Biochemist: The target is glycerophosphodiester phosphodiesterase from Bacteria, possibly a single domain of it, and the binder is a 64-residue minibinder.

Target sequence: MLLIEHRVNTLEHLQRVPPERGIEVDVRDYDGDLRLVHDPFQGGERLEDLLAAYHHALLIFNVKCDGLEGRIMELAAKYNIRDYFFLDLANPTLVNLARRGVRQVAVRYSEFEPLEFALAFAGQAEWVWVDCFTHLPLTPEIYRCLAEHFKICLVSPELQKHPRDWIQSFRRQLCEMPVDAVCTDYCEEWLK
Starting binder sequence: SEEEYKEELKKLEEEYRPKAIEIFEKIAEAMGKDDEKFFKELEAQKNLRYNFLAKLSEVKEKYQ

The two are predicted to dock like this:
Amino acid sequence: MLLIEHRVNTLEHLQRVPPERGIEVDVRDYDGDLRLVHDPFQGGERLEDLLAAYHHALLIFNVKCDGLEGRIMELAAKYNIRDYFFLDLANPTLVNLARRGVRQVAVRYSEFEPLEFALAFAGQAEWVWVDCFTHLPLTPEIYRCLAEHFKICLVSPELQKHPRDWIQSFRRQLCEMPVDAVCTDYCEEWLK
Amino acid sequence: SEEEYKEELKKLEEEYRPKAIEIFEKIAEAMGKDDEKFFKELEAQKNLRYNFLAKLSEVKEKYQ
């Protein structure tokens, strides 16, 4: 299981991430440039500067503004970064990228985004992003369906503001359902 | 209490999940047949999720 550090939006943070881990970054357009920033109308460090220093296992782009994906893919290619995907795409953007054969995208699954919608992207999207709004929405049956078609990235419960101790409850529930990655603020809580 | 938090989460899920399923049925009906309706219903699903997240945030603040 790959551990992904959440919100690695600075070069200083990137340098502290072990290279065997993945990172998740927030990307916006600010003054005509791609910036690493979660909140709107703020400046941040340049995405390109982070990519030039990047040497990690997986890169997840949380794209906060529509239409940046082509520019991000060009930058990723420039720095020979091949293991990445986009998450939280607007649904029209997701469908458009999938129709163009871009596989580096995640479909969503949760208590509210049904299994059949995710399965409509089987063979098109490489990843499923499993969000946990009220509980862990994976059963063994749902897990097997998703794992047949997708790599699974789980959202750790604290990212939805659930108590930190839910991480150990999730780990117990996932015993027979090994996911491919987990995105978390607390990588150490996911380790033994 | 954590028990009260989980019960409030269950109530929100019970309220919003049937609405999400109804929209998904419209999405599935339009998929591959009517792109305009398909994207319209996808936007409706996104709006429902946004409303749910606003209510969820209220619950999280109450039990923080």

The binding labels here come from scoring the interfaces of predicted structures, so structures and outcomes alike are computed, not measured. The first design carries L9→R, in the binder's helix 1. How does it fare?

Structural biologist: It underperforms the baseline in silico by a wide margin, so the starting sequence remains the baseline. There, the binder's L9 packs against the target's T134. With R9 the predicted complex is too uncertain for contacts to be read, so they can't explain the drop. One inference is that a long, charged side chain doesn't suit a spot held by a compact, greasy one.

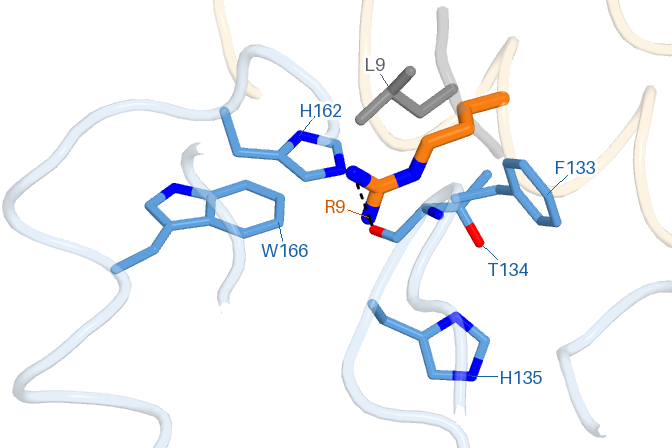
Close-up of L9→R, with the old side chain in gray, the new one in orange and target residues including T134, H162 and W166 in blue. Each close-up shows one of several predicted models, with close polar atoms joined by dashes; only those that persist from model to model count as bonds in the text.

Biochemist: Next is F38→N, in the binder's helix 2. What does a small polar side chain do there?

Structural biologist: Very little: the design scores level with the baseline, which is kept. The binder's F38 rests on the target's V95, and N38 makes no lasting contact with the target. The salt bridge between the binder's D35 and the target's R99 also disappears. Since the prediction hardly moves, the F38 contact probably contributes little.

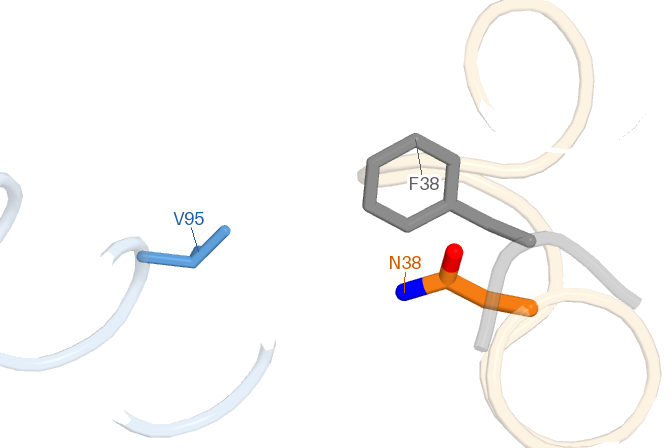
Close-up of F38→N beside the target's V95.

Biochemist: The next design has F24→L, back in helix 1. Is one hydrophobic side chain as good as another here?

Structural biologist: Not by this prediction: the mutation is computed to be strongly unfavorable, and the baseline stays. F24 packs against the target's P114 and F117. The model with L24 isn't reliable enough to show what replaces those contacts. Leucine is still hydrophobic but has no aromatic ring, so the ring may be what matters beside proline and phenylalanine.

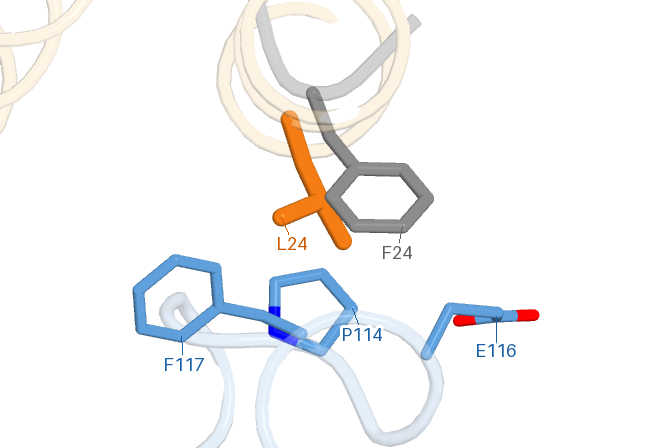
Close-up of F24→L with the target's P114, E116 and F117.

Biochemist: At the same position, what about F24→K?

Structural biologist: The predicted effect is again heavily negative, and the baseline doesn't change. The starting contacts are the same, to the target's P114 and F117, and once more the new complex can't be placed with confidence. Lysine lacks the ring too, and it brings a charge to a hydrophobic patch. Both replacements therefore fit the idea that this site calls for an aromatic side chain.

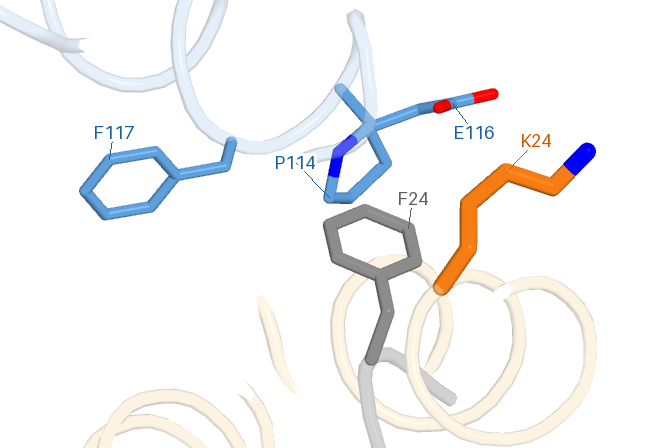
Close-up of F24→K with the target's P114, E116 and F117.

Biochemist: Back to position 9, this time with L9→Y. Does an aromatic side chain suit it?

Structural biologist: This design scores far below the baseline, which is retained. L9 touches the target's T134, but the pose with Y9 is too unsure to interpret. Arginine and tyrosine differ in charge, yet both are larger than leucine and both carry polar groups. Size or polarity could be the problem, and the contacts can't separate the two.

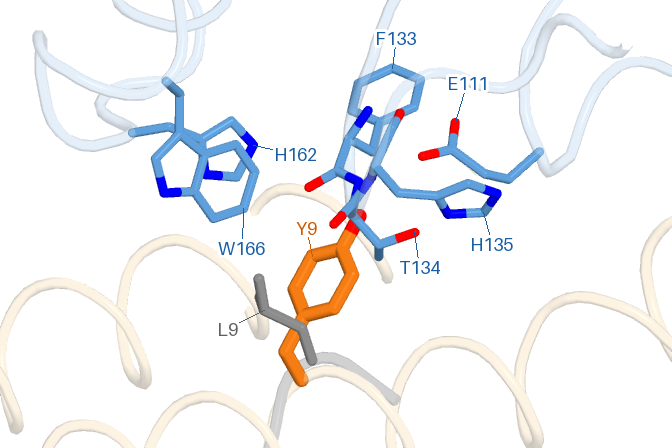
Close-up of L9→Y, laid onto the earlier design's pose, with target residues including T134, H135 and W166.

Biochemist: The next mutation is D35→L, near the start of helix 2. What happens when that charge goes?

Structural biologist: Nothing much: the design is computed to be on a par with the baseline, which carries on unchanged. D35 forms a salt bridge with the target's R99, while L35 has no stable contact with the target. The prediction gives up an ionic contact at almost no cost, which suggests that this salt bridge adds little to the modelled interface.

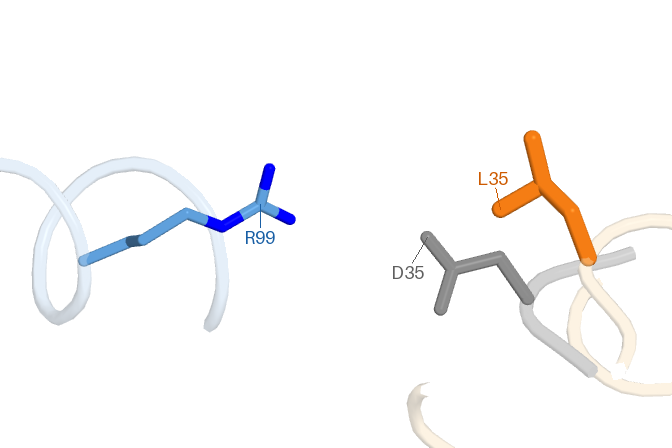
Close-up of D35→L beside the target's R99.

Biochemist: Now E13→H, in the middle of helix 1. Can histidine stand in for glutamate?

Structural biologist: It underperforms in silico, clearly though not drastically, so the baseline holds. E13 packs on the target's E111 and F112 and hydrogen-bonds to its T134. H13 still packs on E111 and now on H135, but the contact with F112 and the hydrogen bond to T134 are gone. Losing that hydrogen bond is a plausible reason for the lower score.

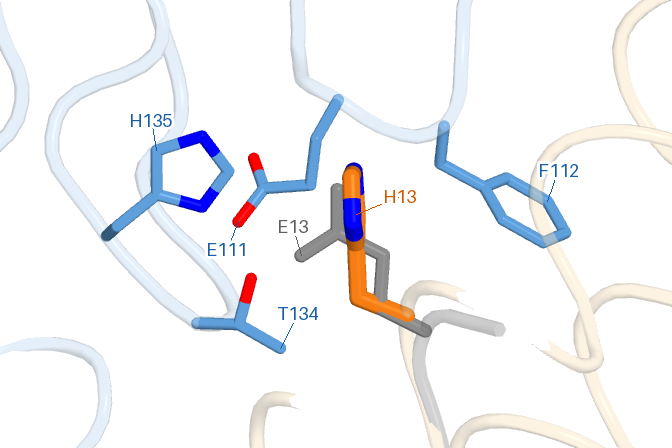
Close-up of E13→H with the target's E111, F112, T134 and H135.

Biochemist: E13→D keeps the negative charge. Is that enough?

Structural biologist: Apparently not. The predicted effect is negative, again by a clear margin, and the baseline stays put. D13 makes only faint contact with the target's E111 and T134, where E13 had packing and a hydrogen bond. Aspartate has the same charge on a shorter side chain, so reach may count here as well as charge.

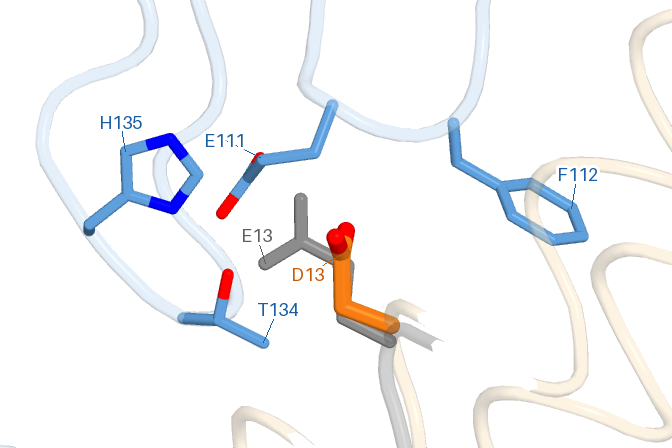
Close-up of E13→D with the target's E111, F112, T134 and H135.

Biochemist: Y5→R comes next, near the start of helix 1. What does trading the ring for a positive charge do?

Structural biologist: This one outperforms the baseline by a wide margin in silico and becomes the new baseline. Y5 hydrogen-bonds to the target's H162 and packs on H162 and W166. R5 keeps the hydrogen bond and the packing at H162, gives up W166, and adds a hydrogen bond to the backbone of K161. Arginine's long side chain, rich in hydrogen-bonding groups, may suit this polar edge better.

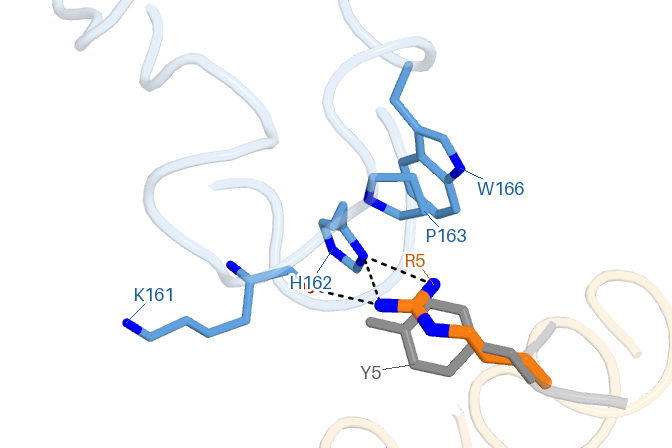
Close-up of Y5→R with the target's K161, H162, P163 and W166.

Biochemist: On that R5 background, E13→K reverses the charge at position 13. How does it do?

Structural biologist: It is computed to be strongly unfavorable, so the R5 design remains the baseline. E13 now packs on the target's E111 and hydrogen-bonds to T134 and H135. K13 gains a salt bridge with E111 but loses both hydrogen bonds, and the binder's R5 loses some of its contacts too. All three replacements at position 13 weaken or lose the link to T134, which may be the common fault.

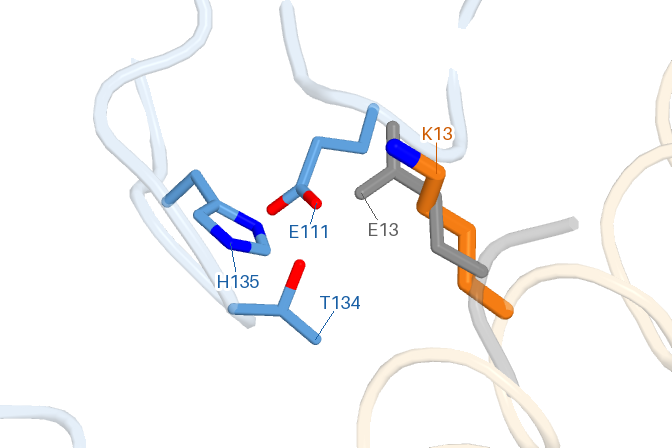
Close-up of E13→K with the target's E111, T134 and H135.

Biochemist: K46→D is in helix 2. Does an acidic side chain find a partner?

Structural biologist: It finds several, yet the design scores clearly below the baseline, which is kept. K46 has no lasting contact with the target. D46 packs on the target's A90 and N91, hydrogen-bonds to N91 and forms a salt bridge with R108. Elsewhere the binder's E13 loses its hydrogen bond to H135. The contacts gained don't explain the lower score, a reminder that more contacts needn't mean a better prediction.

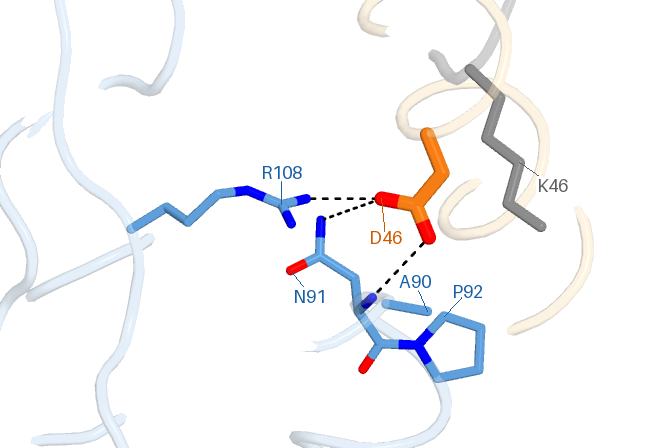
Close-up of K46→D with the target's A90, N91, P92 and R108.

Biochemist: In helix 1 again, A20→I adds bulk. Is there room?

Structural biologist: Probably not: the predicted effect is strongly negative, and the baseline stands. A20 packs on the target's F112, and so does I20. Around it, though, the binder's F24 loses its contact with F112, and E13 loses its contacts with E111 and H135. The larger side chain may be disturbing its neighbors.

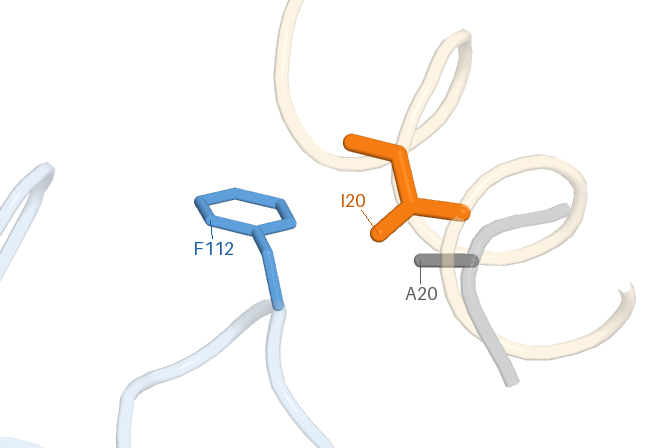
Close-up of A20→I beside the target's F112.

Biochemist: A28→L also enlarges an alanine, further along the same helix. Does it behave the same way?

Structural biologist: No, this design scores above the baseline, by a clear margin, and replaces it. A28 has no stable contact with the target, whereas L28 packs on E116. In the same model the binder's M31 reaches the target's A120 and F121, and D35 pairs with R99. A larger hydrophobic side chain probably fills space that alanine leaves unused.

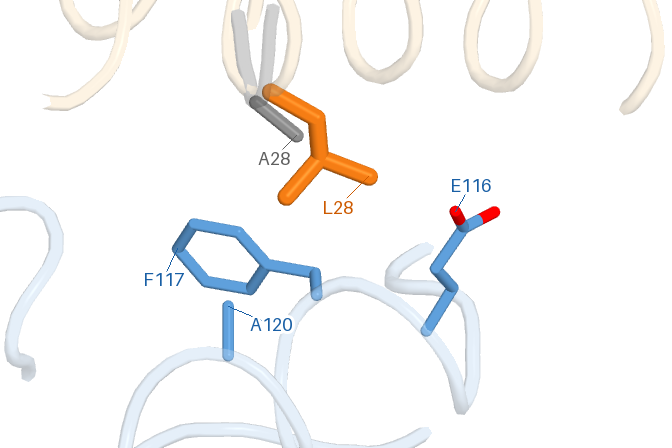
Close-up of A28→L with the target's E116, F117 and A120.

Biochemist: With R5 and L28 both in the baseline, what does L48→V do in helix 2?

Structural biologist: It makes no real difference in silico, so the baseline isn't replaced. L48 packs on the target's F112, and V48 does the same. The slightly smaller hydrophobic side chain seems to be an adequate substitute.

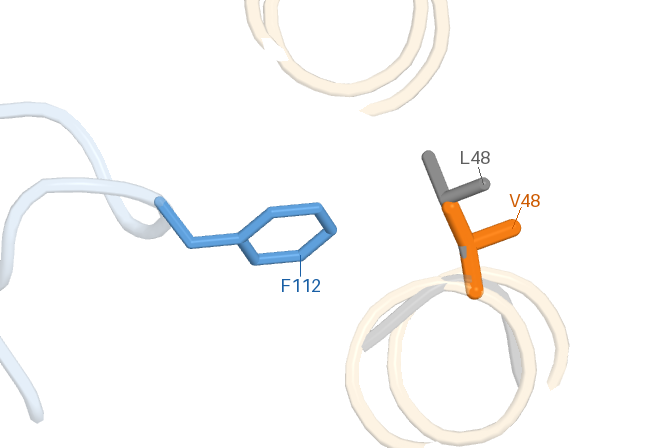
Close-up of L48→V beside the target's F112.

Biochemist: And K46→S, a short polar side chain at a position already tried?

Structural biologist: It underperforms the baseline, clearly but not severely, and isn't carried forward. In the current baseline K46 packs on the target's A90, while S46 only grazes N91 and P92. Serine and aspartate both lack lysine's length and positive charge, so either feature could be what the prediction favors.

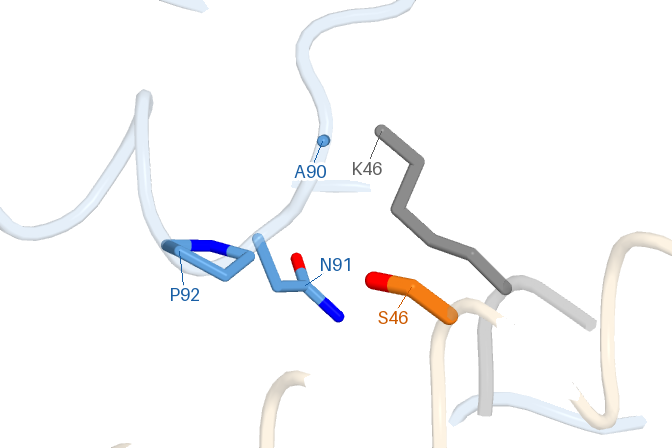
Close-up of K46→S with the target's A90, N91 and P92.

Biochemist: Near the end of helix 2, E61→N removes a charge. Does that matter?

Structural biologist: Yes, by this prediction: the design scores far below the baseline, which stays. E61 forms a salt bridge with the target's K161, and N61 has no stable contact at all. Asparagine is neutral, so it can't replace that ionic pairing, which is the likely reason.

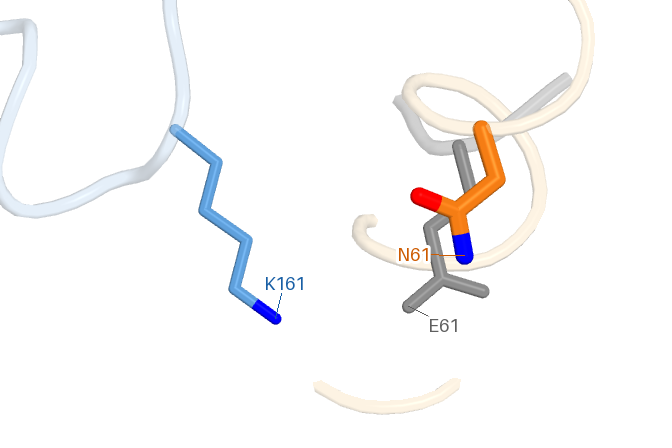
Close-up of E61→N beside the target's K161.

Biochemist: L56→Y is also in helix 2. Could an aromatic side chain with a hydroxyl do more than leucine?

Structural biologist: It does much worse in silico, and the baseline is unchanged. L56 packs on the target's F133. Y56 leaves F133, packs on Q160 and H162, and hydrogen-bonds to H162 and the backbone of Q160. The new polar contacts apparently don't make up for the lost hydrophobic one.

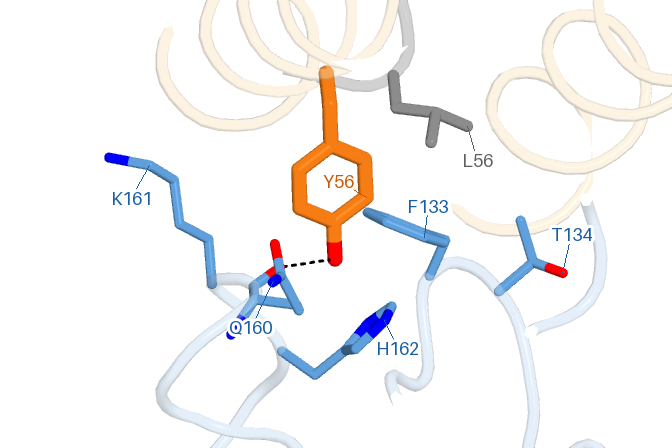
Close-up of L56→Y with target residues including F133, Q160 and H162.

Biochemist: Finally for position 48, L48→I. Is it interchangeable with leucine?

Structural biologist: Not quite: the mutation is computed to be unfavorable, by a clear margin, and the baseline is kept. L48 packs on the target's F112, and I48 loses that contact. V48 kept it and scored level, so touching F112 may matter more than the exact side chain.

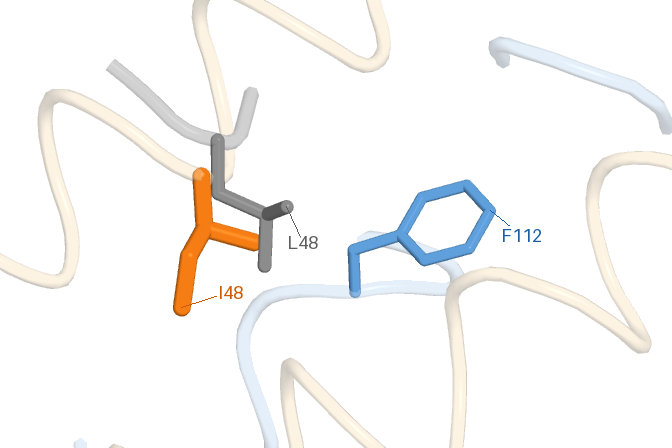
Close-up of L48→I beside the target's F112.

Biochemist: Which design is best overall, then?

Structural biologist: The one with Y5→R and A28→L, which is predicted to be far better than the start.

Best binder sequence: SEEERKEELKKLEEEYRPKAIEIFEKILEAMGKDDEKFFKELEAQKNLRYNFLAKLSEVKEKYQ

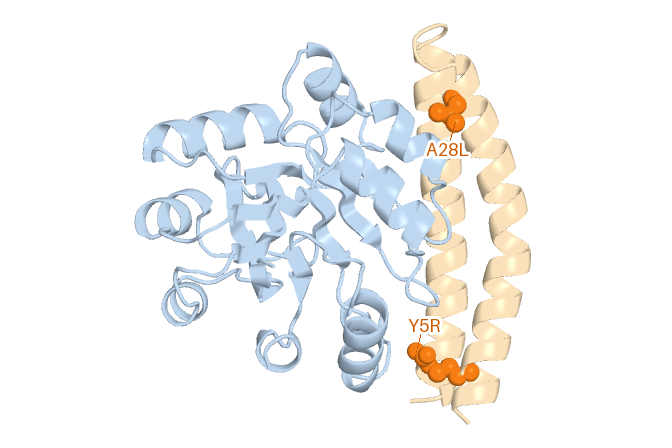
The whole final complex, with the target in pale blue, the binder in pale orange and the side chains that differ from the start as orange spheres.

Biochemist: So what does this target want from a binder?

Structural biologist: The predictions favor a hydrophobic core with polar contacts around it. Facing the target's P114 and F117, position 24 wants phenylalanine, as neither leucine nor lysine will do. Leucine is favored at 56, against F133, and at 9, near T134, where arginine and tyrosine both fail. Position 48 accepts leucine or valine against F112, but not isoleucine. Size depends on place: alanine is preferred to isoleucine at 20, while leucine beats alanine at 28.

Among the polar positions, arginine suits 5, by K161 and H162, and glutamate suits 61, opposite K161. Glutamate also beats histidine, aspartate and lysine at 13, probably through T134. Lysine is preferred at 46, though the contacts don't settle why. Positions 35 and 38 look tolerant, but each was tried with only one replacement, and only in the starting design. What to avoid is polar or oversized side chains in the core, and counting new contacts as proof of a better design.